Interviewer: How does an antibody hold a face of β-sheet where hydrophobic side chains lie right beside carboxylates? One kind favors burial, while the other is costly to take out of water. That is the problem posed by this site on archaeal elongation factor 1-beta.

The target sequence is: MAKVGVVYKVYPKQDVDADTLMGKIKSELSPVSISAEDIAFGIKVIKAFFTYDDSEQGSSTMEEKLNGIDGVAQVEVDEESLI

The starting antibody Fv is: VH: EVQLVESGGGLVQPGGSLRLSCAASGFTLKKLEMNWVRQAPGKGLEWVGEIRNIRHKYTTHYAESVKGRFTISRDDSKNSLYLQMNSLKTEDTAVYYCARFLKHVPTSDNTEVPSEPWGQGTTVTVSS VL: DIVMTQTPLSLSVTPGQPASISCKSSQSLLDSLGFTYLNWVLQKPGQSPQRLIYEASNRDSGVPDRFSGSGSGTDFTLKISRVEAEDVGVYYCMQYRDLYTFGQGTKLEIK

Co-folded model of the target and the binder:
């Protein structure tokens, strides 16, 4: 069974501090790694890396879980790879 | 056994066209980003372009040297990758490889690192 | 566009001696998640290229421990502690942070 590694971009809602949101994602979903980046004009995006078994459709489920966290405005899959 | 096999190379005159194919076996292309890389005789490796997976709507990107002349496509149902080359120039003479590059390999202790296969290449010669 | 510069472009090494190849990128290859988007690729004579080192310092499966990669940011080094005859070929660094770019290659020969 192949494992999948996925990097997500998570955009906070306008009034949400990115560092606070990172803490929620870290505690609730346990990414392999997570960080915030400045993308323009003080706007931050959270990047989070997850791995999971391909057979569990984990990529789709994780995107739903990320979107369900309070303070998340948008989730994008930045990169997906088999491991 | 993971394998990539390129085909479709040959001799073509400047201004001509050629279509290359890459067949994958032992793994499924569907979720993968795929790449074309070329190597001119006696020269180094040059990235040609990428095609992303269906999640990213098969978006393509190209090296400036081939942009507007080359088109990458894929057929996931046939586990195959294609390179359409138009308006060929003598400087396009090269061996063309398809390749899978892994961008994010976790550093966790128990993750086995997948291989990164290259095909054997197919030779394109553009000559008068 | 990230430019990759390799030095030297050619090495001639006596068997058993060390070799060192430098690769410099025009932009940092380290991202905020801690990935370093630098691979070393070896092309032996008459063969297709093969990955040797991934993420700057991690040996691929089956690569002897005499190969080591180091560096971060913009400056990277591949070292071979004791060159053997089977190590001949052309070594490329490749960045994959923003699309893909190879260095010019370093041809390693036995002298």

Designer: The site combines Val7, Phe49, Leu82 and Ile83 with the acidic Glu63, Glu79 and Glu80. Target residues carry no prefix, while H: and L: mark the binder's heavy and light chains, each numbered sequentially. Structures and outcomes alike are computed, reflecting how a predictive model rates each interface rather than any measurement. Each step is compared with the incumbent, the best design so far.

Interviewer: What does H:P114L do?

Designer: It ranks about the same, so the start remains the incumbent. In CDR-H3, H:Pro114 rests against Ile83. Leucine also reaches Ala2 and Leu82, but the extra contact brings no evident benefit.

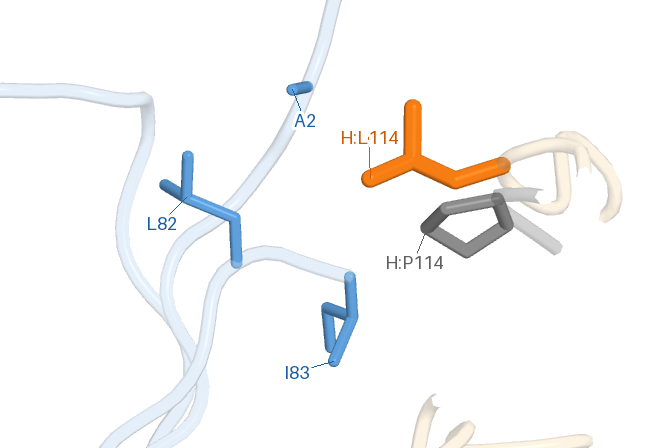
H:P114L beside Ala2, Leu82 and Ile83, with the old side chain gray, the new one orange and target residues blue. Dashes in these pictures mark polar contacts in a single prediction; the text goes by what most predictions agree on, which may be fewer bonds.

Interviewer: And H:H104M/L:S32H?

Designer: The pair ranks worse. H:Hist104 lies against Val7, Phe49 and Glu79, while L:Ser32 hydrogen-bonds to Ser35 and Glu37. A ring may fit poorly in the small serine's place, but the variant has no reliable modelled position, and either substitution could be responsible.

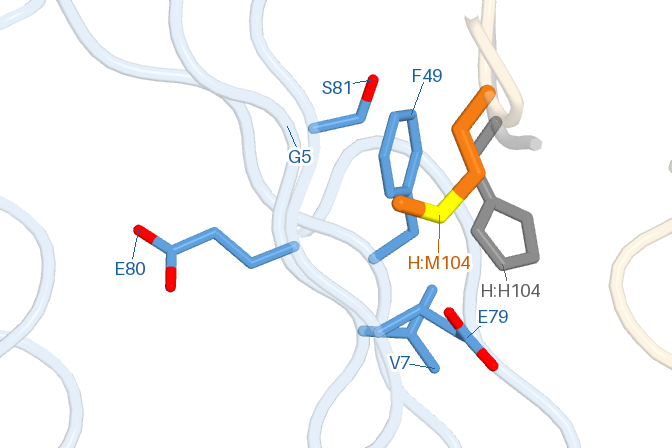
H:H104M among target residues including Val7, Phe49 and Glu79.

Interviewer: What about H:R55N/L:S32Y?

Designer: That ranks far worse. In CDR-H2, H:Arg55 forms salt bridges with Glu63 and Glu80, hydrogen-bonds to Ser59 and touches Val77. Asparagine lacks its reach and charge, and tyrosine may crowd the serine's site, though the new geometry is uncertain.

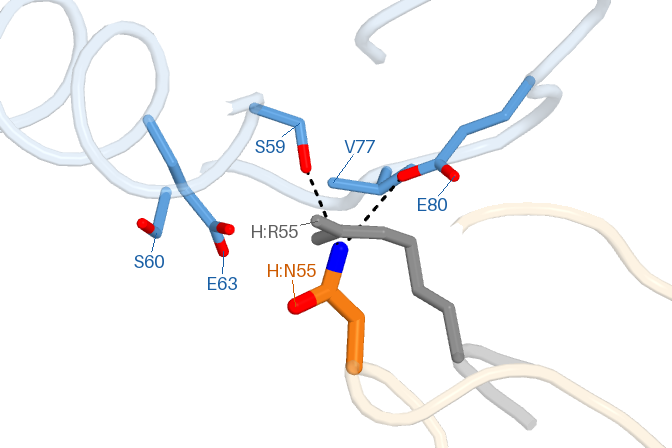
H:R55N near Ser59, Glu63, Val77 and Glu80.

Interviewer: How does H:H56F fare?

Designer: It ranks better and becomes the incumbent. This CDR-H2 histidine only grazes Val77, Asp78 and Glu79, whereas phenylalanine settles against them and Glu80. H:Asn53 also gains a hydrogen bond to Glu80. Even acidic residues have nonpolar carbons, which the larger ring probably covers more fully.

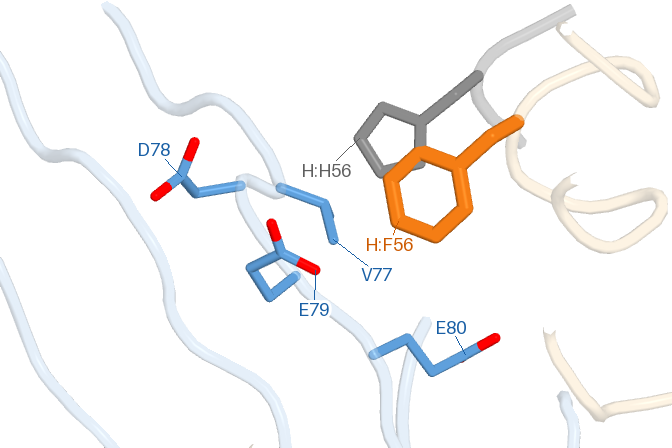
H:H56F alongside Val77, Asp78, Glu79 and Glu80.

Interviewer: On that background, what comes of H:R55N/H:P114D?

Designer: It is expected to reduce affinity sharply, and no dependable complex emerges. The arginine that pairs with Glu63 and Glu80 is removed, and a carboxylate replaces the proline beside hydrophobic Ile83. Both could hurt.

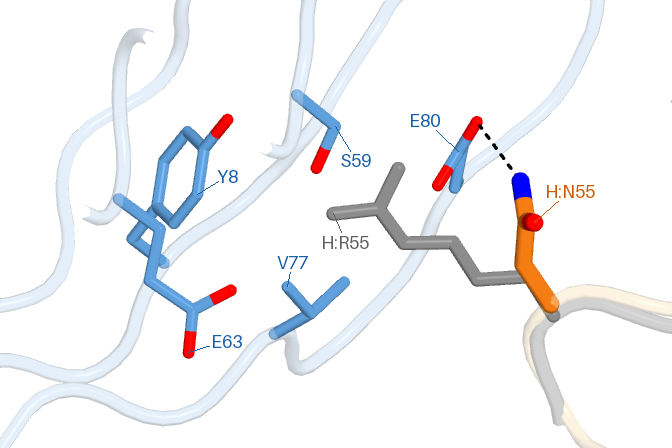
H:R55N with Tyr8, Ser59, Glu63, Val77 and Glu80.

Interviewer: And H:R55Q/L:F35V?

Designer: This step ranks far worse, with the binder's placement unresolved. Glutamine is longer than asparagine but still cannot form salt bridges. In CDR-L1, valine removes the aromatic ring that L:Phe35 sets against Phe49.

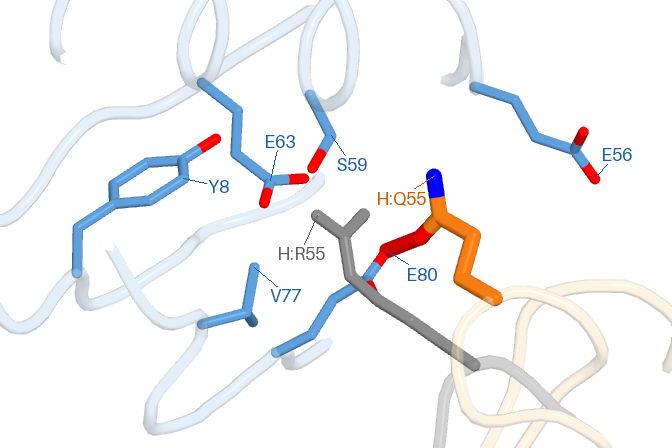
H:R55Q amid target residues including Ser59, Glu63 and Glu80.

Interviewer: Where does H:L32Y/H:K103R land?

Designer: It ranks worse. Tyrosine keeps the CDR-H1 contact with Leu82, and arginine keeps H:Lys103's salt bridge to Glu79 but not its packing there. H:Lys31 gains contact with Leu82, yet the H:Asn53 hydrogen bond to Glu80 and the L:Asp31 salt bridge to Lys47 disappear. The bulkier pair may shift the wider fit.

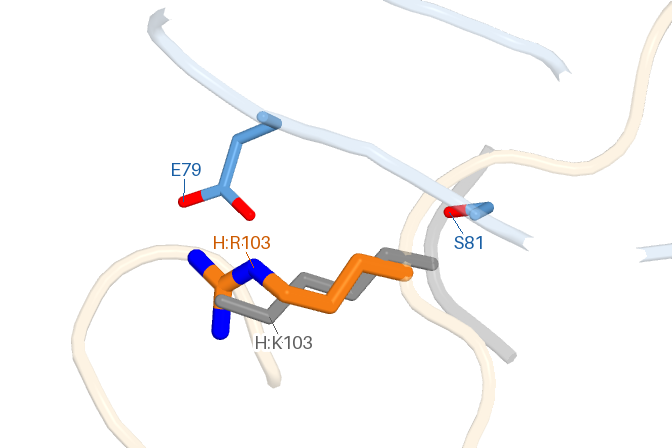
H:K103R next to Glu79 and Ser81.

Interviewer: What happens with H:R52H/L:F35V?

Designer: Predicted affinity falls steeply, and the model cannot place the binder with confidence. H:Arg52 pairs with Glu79, a job that short, mostly neutral histidine is unlikely to fill. The ring against Phe49 goes too, so the blame cannot be divided.

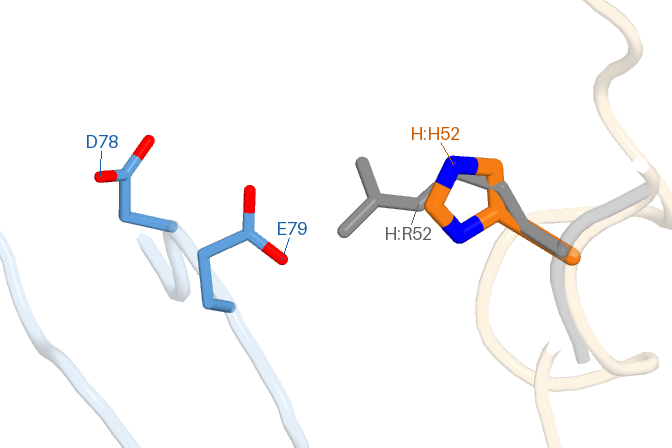
H:R52H laid onto the incumbent's pose, near Asp78 and Glu79.

Interviewer: How about H:R55E/H:E112R?

Designer: It ranks far worse, without a trustworthy structure. Glutamate at H:55 would face Glu63 and Glu80, inviting repulsion. H:Glu112 has no steady target contact, and arginine there does not compensate. Net charge is unchanged, which suggests that where the charge sits matters.

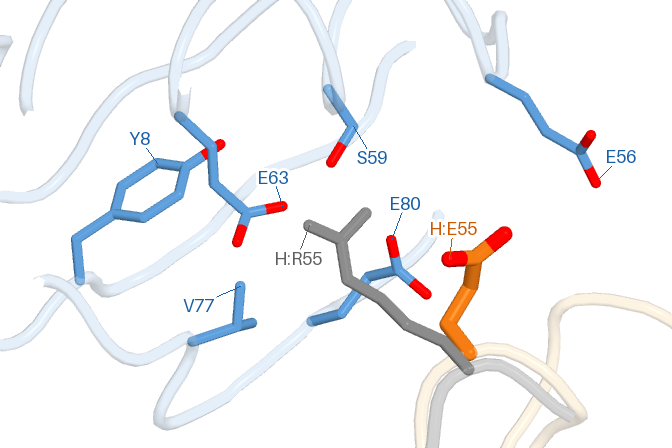
H:R55E overlaid on the incumbent's pose, near Ser59, Glu63 and Glu80.

Interviewer: And H:P106V/L:L33Q?

Designer: These are expected to reduce affinity greatly. H:Pro106 sits against Phe49, Thr51 and Ile83, and L:Leu33 against Val7, Ser33, Ile34 and Lys47. Valine may loosen CDR-H3, and glutamine brings polarity to a packing site, but the resulting arrangement is unclear.

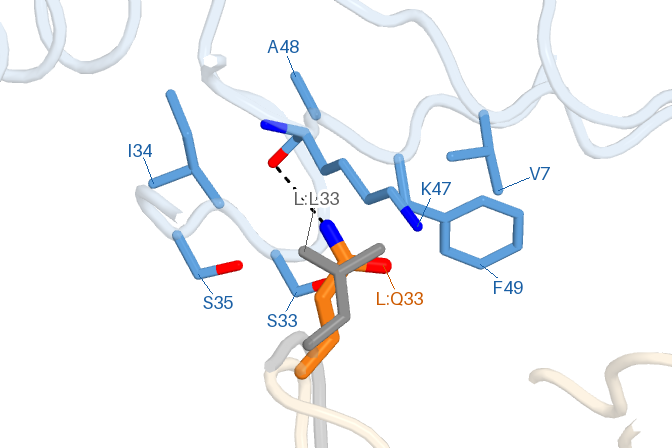
L:L33Q with target residues including Val7, Ser33, Ile34 and Lys47.

Interviewer: What is the outcome for H:K103E/H:P106I?

Designer: It ranks far worse and yields no convincing pose. Glutamate would turn the attraction between H:Lys103 and Glu79 into repulsion. Isoleucine stays hydrophobic but lacks proline's hold on the backbone, which may add to the cost.

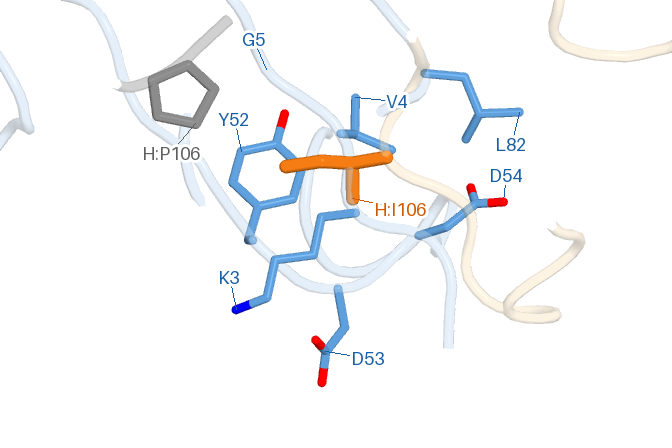
H:P106I laid onto the incumbent's pose, with target residues including Gly5, Tyr52 and Leu82.

Interviewer: What of H:T107E/L:D31N?

Designer: Expected affinity drops a long way. H:Thr107 has no consistent partner, but L:Asp31 forms a salt bridge with Lys47 that asparagine cannot. Losing it, or bringing another carboxylate toward an acidic target, could explain the result; the structure is too uncertain to tell.

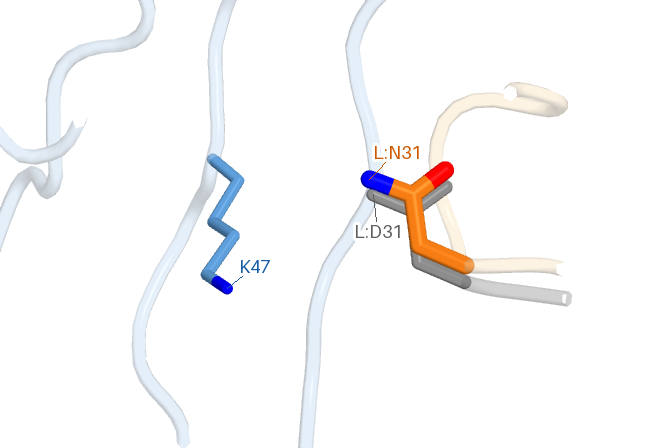
L:D31N beside Lys47.

Interviewer: And L:S32R/L:L33R?

Designer: The variant ranks far worse, with no settled binding mode. Although Glu37 might welcome an arginine, these long cations replace a compact hydrogen-bonding serine and a leucine lying against Val7 and Lys47. Crowding and repulsion from Lys47 are both plausible.

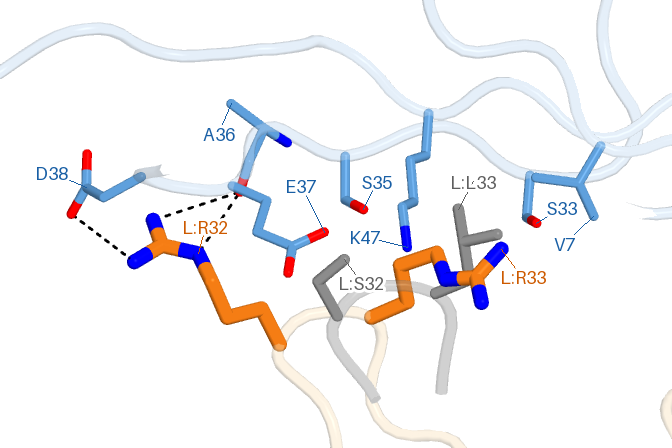
L:S32R/L:L33R near Val7, Ser35, Glu37 and Lys47.

Interviewer: What does H:T107P do?

Designer: It is expected to enhance affinity and is carried forward. Where threonine has no lasting contact, proline meets Val32. H:His104 gains a backbone hydrogen bond to Ser81, although H:Arg55 loses its packing against Glu80. Proline may steady CDR-H3 in a shape that suits the sheet.

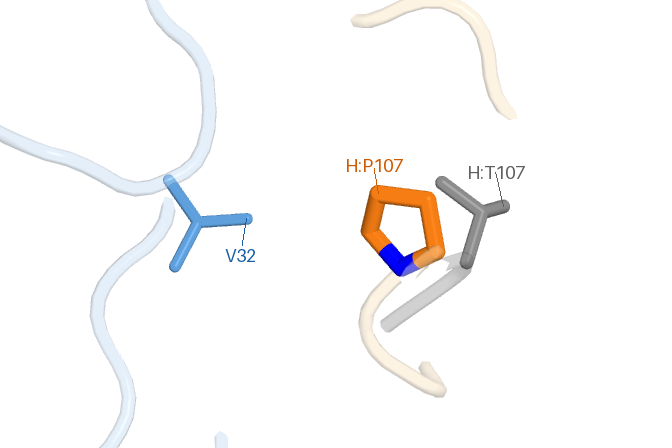
H:T107P beside Val32.

Interviewer: How does H:L32Q/H:H104L compare?

Designer: It ranks better, giving a new incumbent. Glutamine only brushes Leu82, where leucine packs. H:Leu104 gives up Phe49, keeps Val7, Glu79 and the backbone bond to Ser81, and adds packing against Gly5 and Ser81. Its branched side chain may suit the space over the glycine, though neither substitution is tested alone.

The surroundings shift too. H:Arg55 regains its packing with Glu80, H:Pro114 reaches Leu82, and H:Lys103 trades its Glu79 salt bridge for packing. H:Arg52 and H:Arg100 lose hydrogen bonds to the backbones of Asp78 and Leu82, respectively.

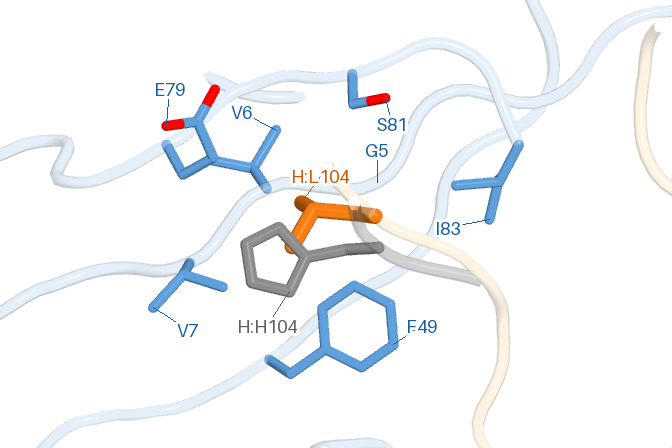
H:H104L among Gly5, Val7, Phe49, Glu79 and Ser81.

Interviewer: And H:K103E by itself?

Designer: That ranks far worse, and the complex becomes ill-defined. The incumbent's lysine lies against Glu79 and makes a backbone hydrogen bond to Ser81. With no salt bridge left to lose, the likely problem is placing one carboxylate beside another.

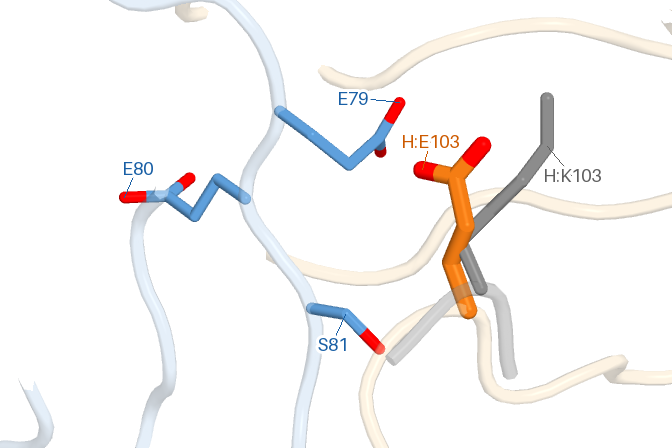
H:K103E superimposed on the incumbent's pose, near Glu79, Glu80 and Ser81.

Interviewer: What about H:N53G/H:V113P?

Designer: The pair ranks better and both are kept. Glycine gives up the hydrogen bond to Glu80, while proline just skims Ile83, where valine has no steady contact. These contacts do not explain the gain; altered loop conformations might.

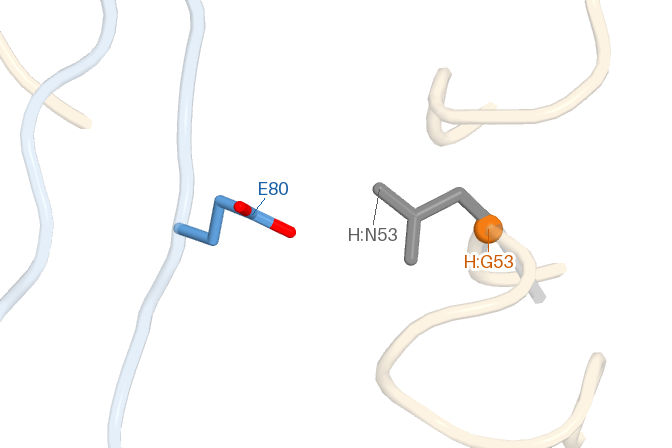
H:N53G beside Glu80.

Interviewer: And L:L33V?

Designer: It is expected to reduce affinity, so the incumbent stands. Valine keeps Lys47 and makes a backbone hydrogen bond to Ser33, but loses leucine's packing against Val7, Ser33 and Ile34. L:Ser32 also loses a hydrogen bond to Ser35. Valine seems too short to span this patch.

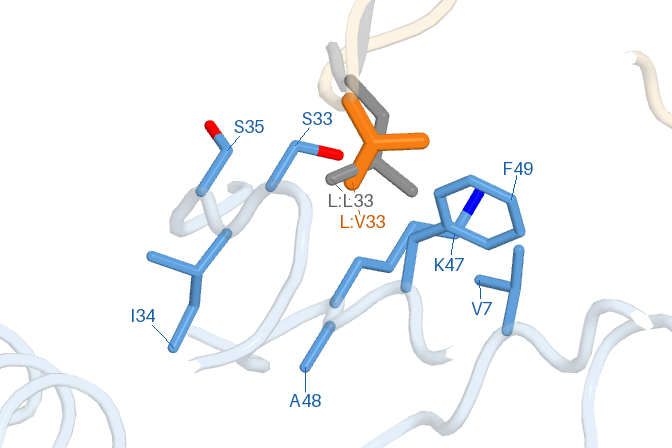
L:L33V near Val7, Ser33, Ile34, Ser35 and Lys47.

Interviewer: Which design ranks best overall?

Designer: The one carrying H:L32Q/H:N53G/H:H56F/H:H104L/H:T107P/H:V113P. It ranks far better than the start, and its interface is predicted with confidence.

Its sequence is: VH: EVQLVESGGGLVQPGGSLRLSCAASGFTLKKQEMNWVRQAPGKGLEWVGEIRGIRFKYTTHYAESVKGRFTISRDDSKNSLYLQMNSLKTEDTAVYYCARFLKLVPPSDNTEPPSEPWGQGTTVTVSS VL: DIVMTQTPLSLSVTPGQPASISCKSSQSLLDSLGFTYLNWVLQKPGQSPQRLIYEASNRDSGVPDRFSGSGSGTDFTLKISRVEAEDVGVYYCMQYRDLYTFGQGTKLEIK

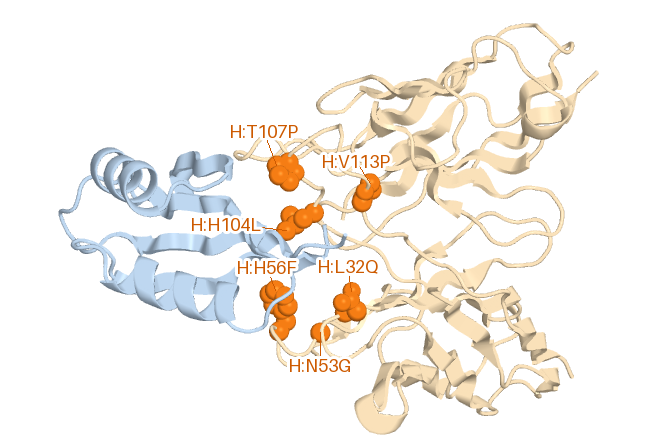
The final complex, with the target pale blue, the binder pale orange and side chains that differ from the start as orange spheres.

Interviewer: So what does this target want from a binder?

Designer: At the acidic patch, the predictions favor long, positive side chains: H:Arg55 toward Glu63 and Glu80, and H:Arg52 and H:Lys103 at Glu79. Beside them they favor nonpolar coverage, with aromatic H:Phe56 along Val77 to Glu80, H:Leu104 over Gly5 and Val7, and CDR-H3 prolines against Val32, Thr51 and Ile83. In the light chain, they favor small, polar L:Ser32 at Ser35 and Glu37, the full reach of L:Leu33, and the ring of L:Phe35 against Phe49.

They disfavor carboxylates at H:55 or H:103, shorter neutral replacements for the CDR-H2 arginines, and bulk at L:32. The evidence is clearest for H:56, H:103, H:107 and L:33, where single substitutions change the ranking; the other preferences are inferred from paired changes and modelled contacts.